Interviewer: The target is a DUF1330 domain-containing protein from Rhodobacterales: MKKETKMSVLVFALTTPNPNDIEALNIYIGTTKPLLEEVGAEIIQGFEISQTIVGEALPDVVTIVRYPDRAAVDRVFESTEYHALRSIRERAFLKYQIGLVLEQPSQTELNSQPPA

The starting minibinder has 94 residues: GEETKRRIAELIKEVNELQKKLKAIAEEIGRKYKLNEEEVDEEGEKLLEIHKEAPVTKELYRVLGIKPGSSWYNYYNFMFFIQLKYHIRKGMAQ

Where do they meet?

Designer: Binder helix 4 lies across target helix residues I22, N26, I29 and K33, strand residues I43, E48 and V61, and the loop around P19. Binder helix 1 sits beside target I22 and E23. All structures and outcomes here are computed predictions, judged at the interface, rather than measurements.

Interviewer: The first round is L64M, in binder helix 3, where the leucine's backbone hydrogen-bonds to target K33. What happens?

Designer: The calculation favors it, so it becomes the reference, the design that further mutations build on. Methionine keeps the same backbone bond, and the contacts don't explain the gain.

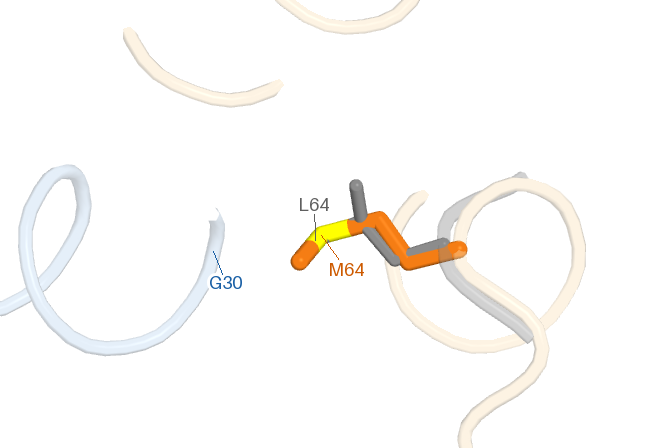
L64M beside target G30, with the old side chain gray, the new one orange and the target blue. In every panel, a dashed line is a polar contact in that particular model; the text follows the consensus of the predictions, so the two can differ.

Interviewer: And K67D, at a loop position with no stable target contact?

Designer: It is predicted to be neutral, and the reference stays. Aspartate doesn't engage the target either, which may be why reversing the charge matters little.

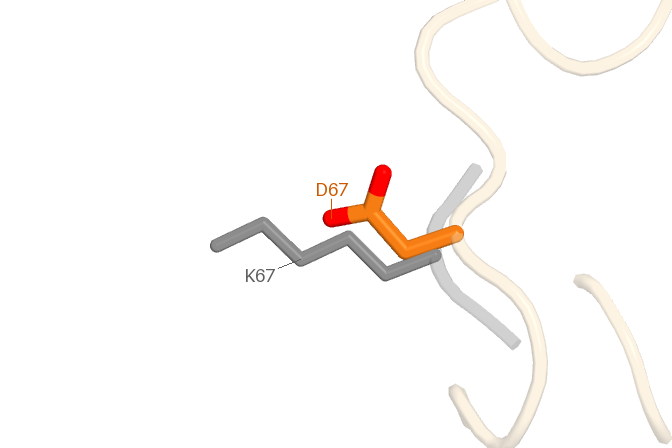
K67D, with no target residue near enough to draw.

Interviewer: What about I66S/M79S? The loop isoleucine rests against target K33, and the helix 4 methionine against target P17 and V61.

Designer: The pair is predicted to be severely damaging, and the binder can no longer be placed reliably. Two small polar side chains probably leave too little hydrophobic packing, though neither can be blamed alone.

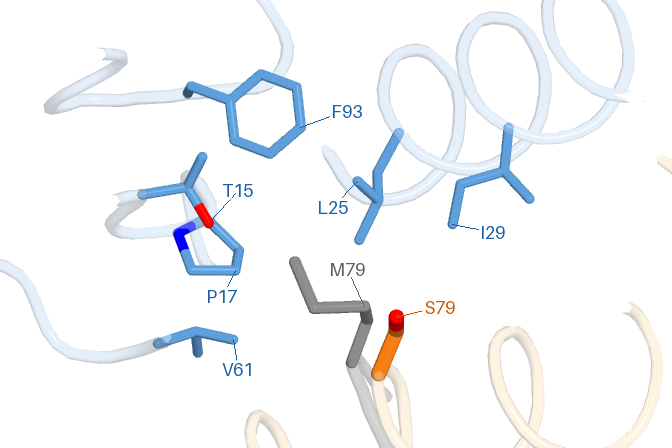
M79S amid target P17, L25, I29, V61 and F93.

Interviewer: Y86L replaces a helix 4 tyrosine lying on target P19. How does it fare?

Designer: It is predicted to be tolerated, without displacing the reference. Leucine only grazes target P19 and D60, so the ring's packing seems dispensable.

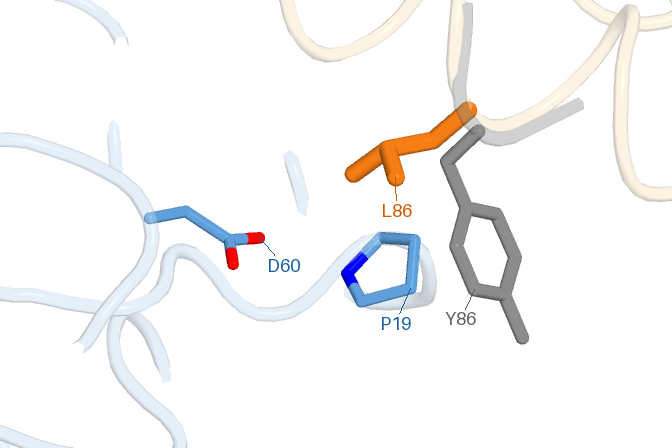
Y86L near target P19 and D60.

Interviewer: In the same helix, binder Y76 hydrogen-bonds to target N26 and packs against it and I29. What does Y76W do?

Designer: The calculation strongly favors it, making this the reference. Tryptophan keeps those contacts and reaches target G30, while binder M64 gains packing on target G30 and binder M79 on target I29, although two contacts elsewhere lapse. The larger ring probably covers more of the target helix while still offering a hydrogen-bond donor.

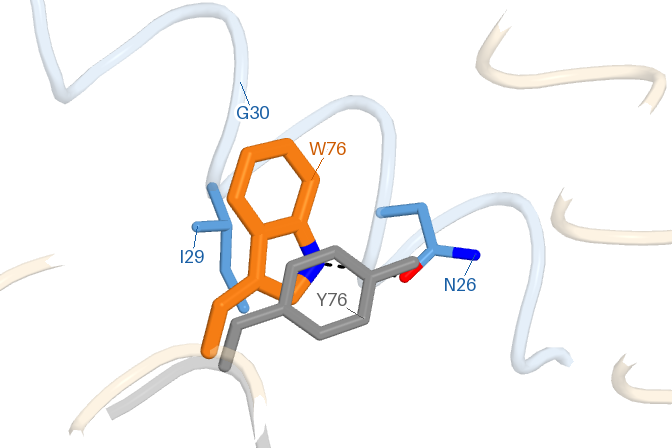
Y76W against target N26, I29 and G30.

Interviewer: And Q19L/W72E? The helix 1 glutamine touches target I22 and hydrogen-bonds to target N26. The helix 4 tryptophan sits among target I29, K33, L36 and I43.

Designer: That is strongly disfavored. Leucine keeps the packing but cannot make the bond. Glutamate forms a salt bridge with target K33, yet loses target I29 and L36, and the hydrogen bonds from binder M64 and W76 disappear. A charge pair seems a poor exchange for broad aromatic packing, but either mutation could contribute.

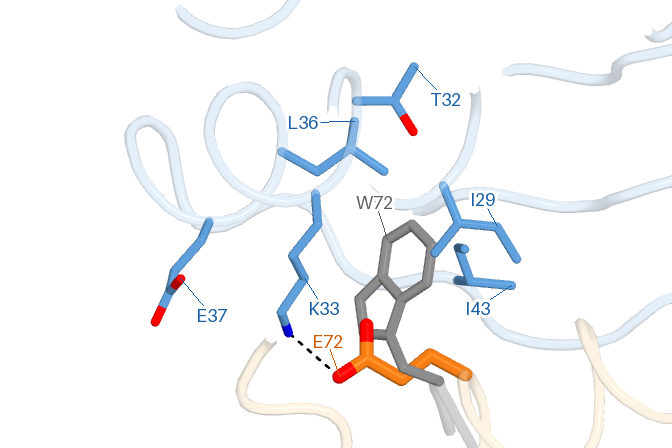
W72E among target I29, K33, L36 and I43.

Interviewer: F78L/F80Y changes two helix 4 rings. The first spans target G46, F47, E48 and V61, and the second just brushes target I22. The result?

Designer: Together they are predicted to be damaging. Leucine retains only target G46, while tyrosine remains as marginal as its predecessor. Reduced coverage of the strands is the likelier cause, though this round doesn't separate the two.

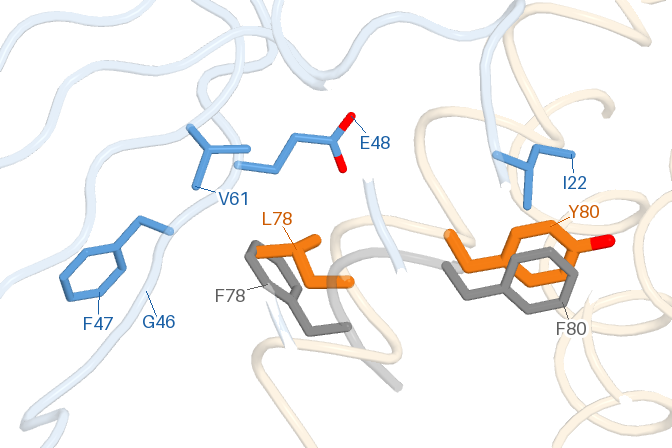
F78L/F80Y with target I22, G46, F47, E48 and V61.

Interviewer: What about I66H alone, at the loop residue against target K33?

Designer: The calculation strongly disfavors it. Histidine still meets that lysine, and binder Q83 loses its hydrogen bond to the backbone of target N18. Isoleucine may better suit the lysine's hydrocarbon stem, but the contacts hardly explain so large an effect.

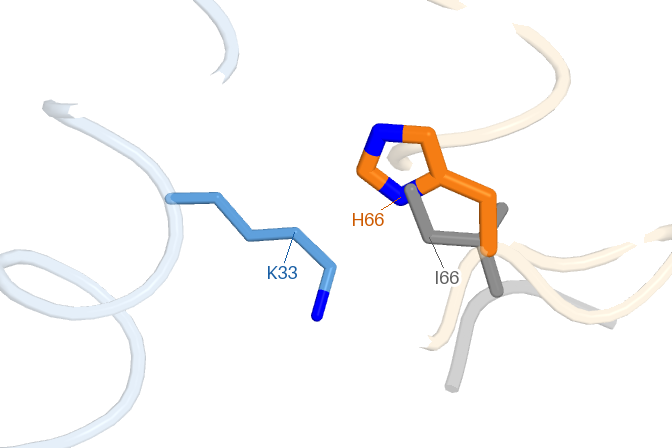
I66H beside target K33.

Interviewer: N16S/K23I lies in helix 1. The asparagine touches target E23 and bonds to its backbone, while the lysine skims target P19, N20 and I22. What follows?

Designer: This pair is predicted to be advantageous and becomes the reference. Serine stays against target E23 and now hydrogen-bonds to target N26. Isoleucine settles on target I22, as does binder K20. The new bond, the hydrophobic packing or both may outweigh a like-charge approach between binder E17 and target E23.

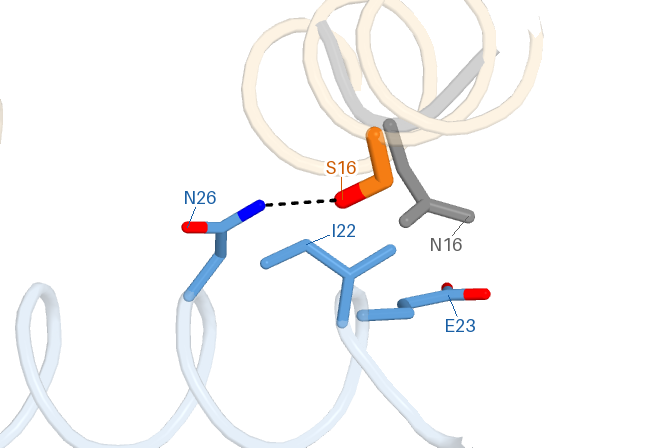
N16S with target I22, E23 and N26.

Interviewer: And M64Q? That methionine now lies on target G30, with its backbone bond to target K33.

Designer: The calculation has no clear preference, so methionine stays. Glutamine keeps the backbone bond and adds one to the backbone of target G30, perhaps offsetting the lost packing.

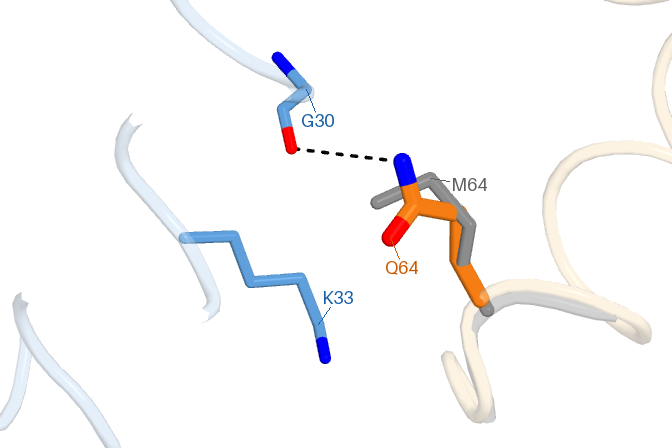
M64Q beside target G30 and K33.

Interviewer: I12T/I82V alters a helix 1 contact with target N26 and I27, and a helix 4 contact with target E48 and V61. Does it matter?

Designer: The pair is predicted to be tolerated but isn't carried forward. Both smaller residues keep the same partners, possibly because they share isoleucine's branched shape.

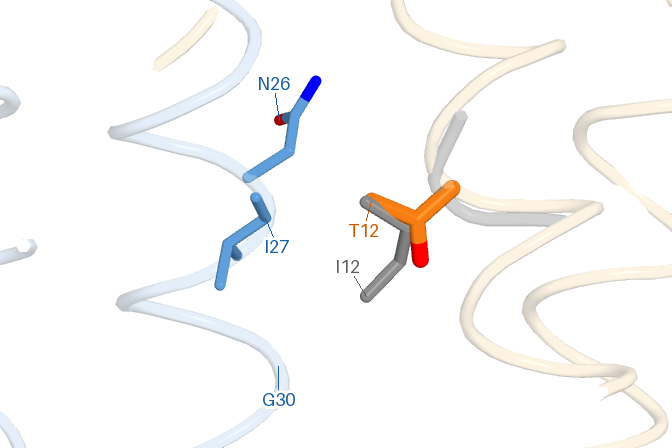
I12T near target N26, I27 and G30.

Interviewer: In helix 4, binder Q83 bonds to the backbone of target N18 and touches target I22. What of Q83L?

Designer: It comes out neutral, leaving the reference unchanged. Leucine gives up the bond and packs against target P17 and P19, and binder M79 regains target P17. Nonpolar contact with the prolines plausibly compensates.

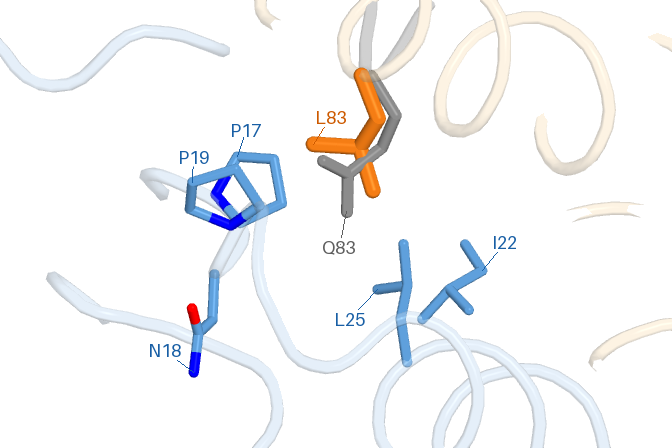
Q83L among target P17, N18, P19 and I22.

Interviewer: How about Y86W, at the tyrosine on target P19?

Designer: Tryptophan is predicted to be tolerated, and tyrosine stays. It covers the same proline, and since leucine fares similarly, size seems to count for little here.

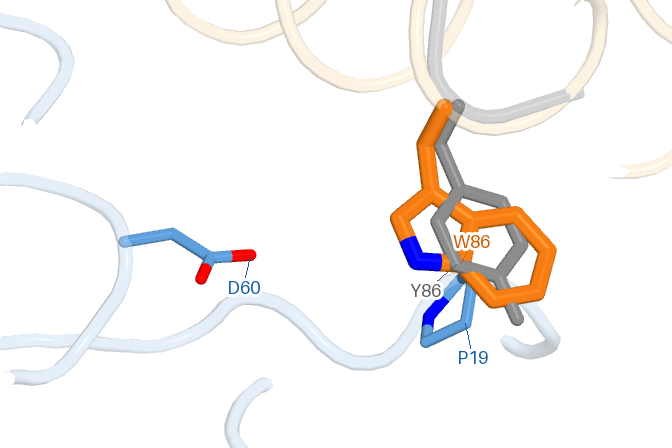
Y86W near target P19 and D60.

Interviewer: And I82L, where isoleucine meets target E48 and V61?

Designer: No real change is predicted, so it isn't kept. Leucine holds only target E48, binder F78 also loses target V61, and binder Q83 loses its hydrogen bond. Those contacts appear to have some slack.

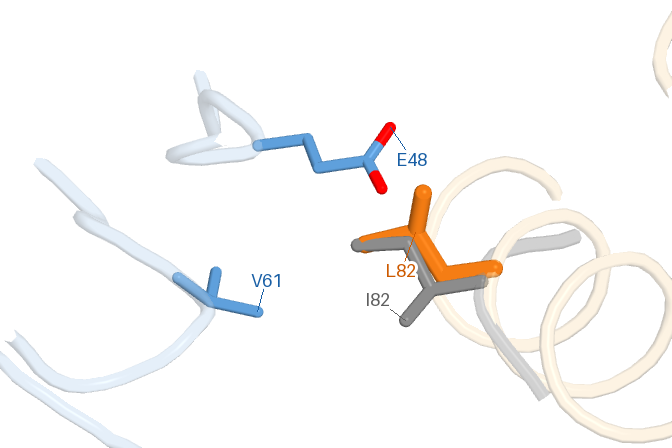
I82L beside target E48 and V61.

Interviewer: S71I replaces a helix 4 serine that scarcely reaches target I43. What happens?

Designer: The calculation rates it level with the reference, which stands. Isoleucine does pack against target I43, but binder W72 and Y75 already cover that residue, perhaps leaving little to gain.

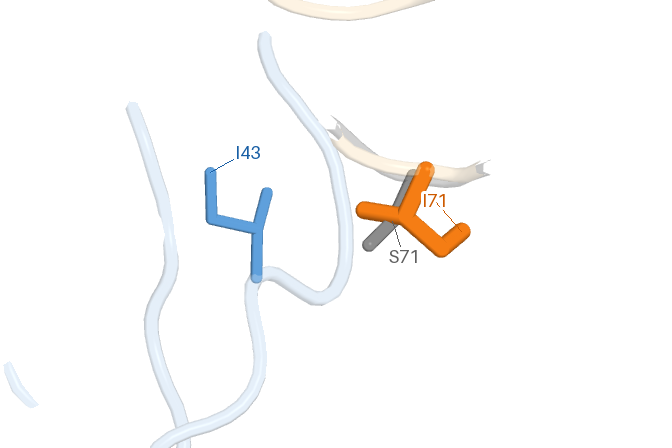
S71I next to target I43.

Interviewer: And K90M, further along that helix, where lysine has a glancing contact with target N20?

Designer: It is predicted to be tolerated and isn't adopted. Methionine finds no lasting partner, and binder F78 loses target E48. The position probably lies at the interface's fringe.

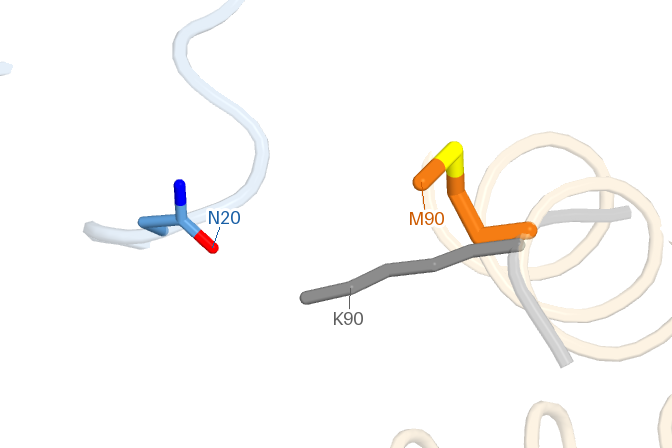
K90M near target N20.

Interviewer: Which design ranks highest overall?

Designer: The one carrying N16S/K23I/L64M/Y76W, which is strongly favored over the start and has a confidently predicted interface: GEETKRRIAELIKEVSELQKKLIAIAEEIGRKYKLNEEEVDEEGEKLLEIHKEAPVTKELYRVMGIKPGSSWYNYWNFMFFIQLKYHIRKGMAQ

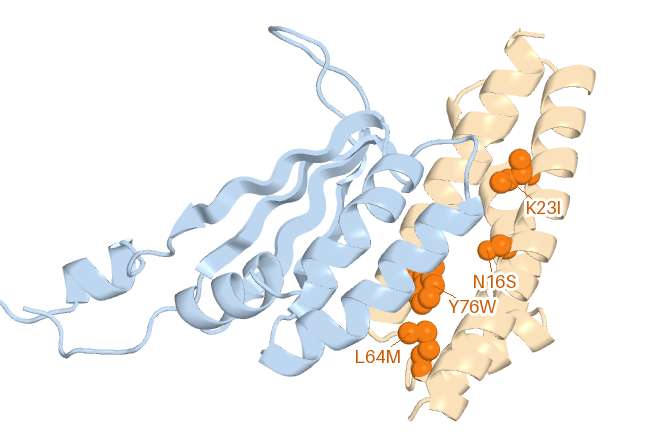
The final complex, with the target pale blue, the binder pale orange and the side chains that differ from the start as orange spheres.

Interviewer: So what does this target want from a binder?

Designer: The predictions favor large hydrophobic side chains along binder helix 4. Binder W76 gives the clearest single gain, covering target I29 and G30 while bonding to target N26. Binder W72 and Y75 bridge the target's helix and strands, binder F78 covers the strands, and binder M79 meets target L25 and I29. The case for keeping binder W72, F78 and M79 rests on paired mutations.

Around that core, the calculation favors isoleucine at binder position 66, methionine or glutamine at 64, and serine at 16 together with isoleucine at 23. Binder Q19 also bonds to target N26, and binder K85 forms a salt bridge with target E48. Binder positions 12, 67, 71, 82, 83, 86 and 90 accept the substitutions tried without predicted gain. The predictions argue against histidine at 66, and against making the core smaller or charged, even when a new salt bridge results.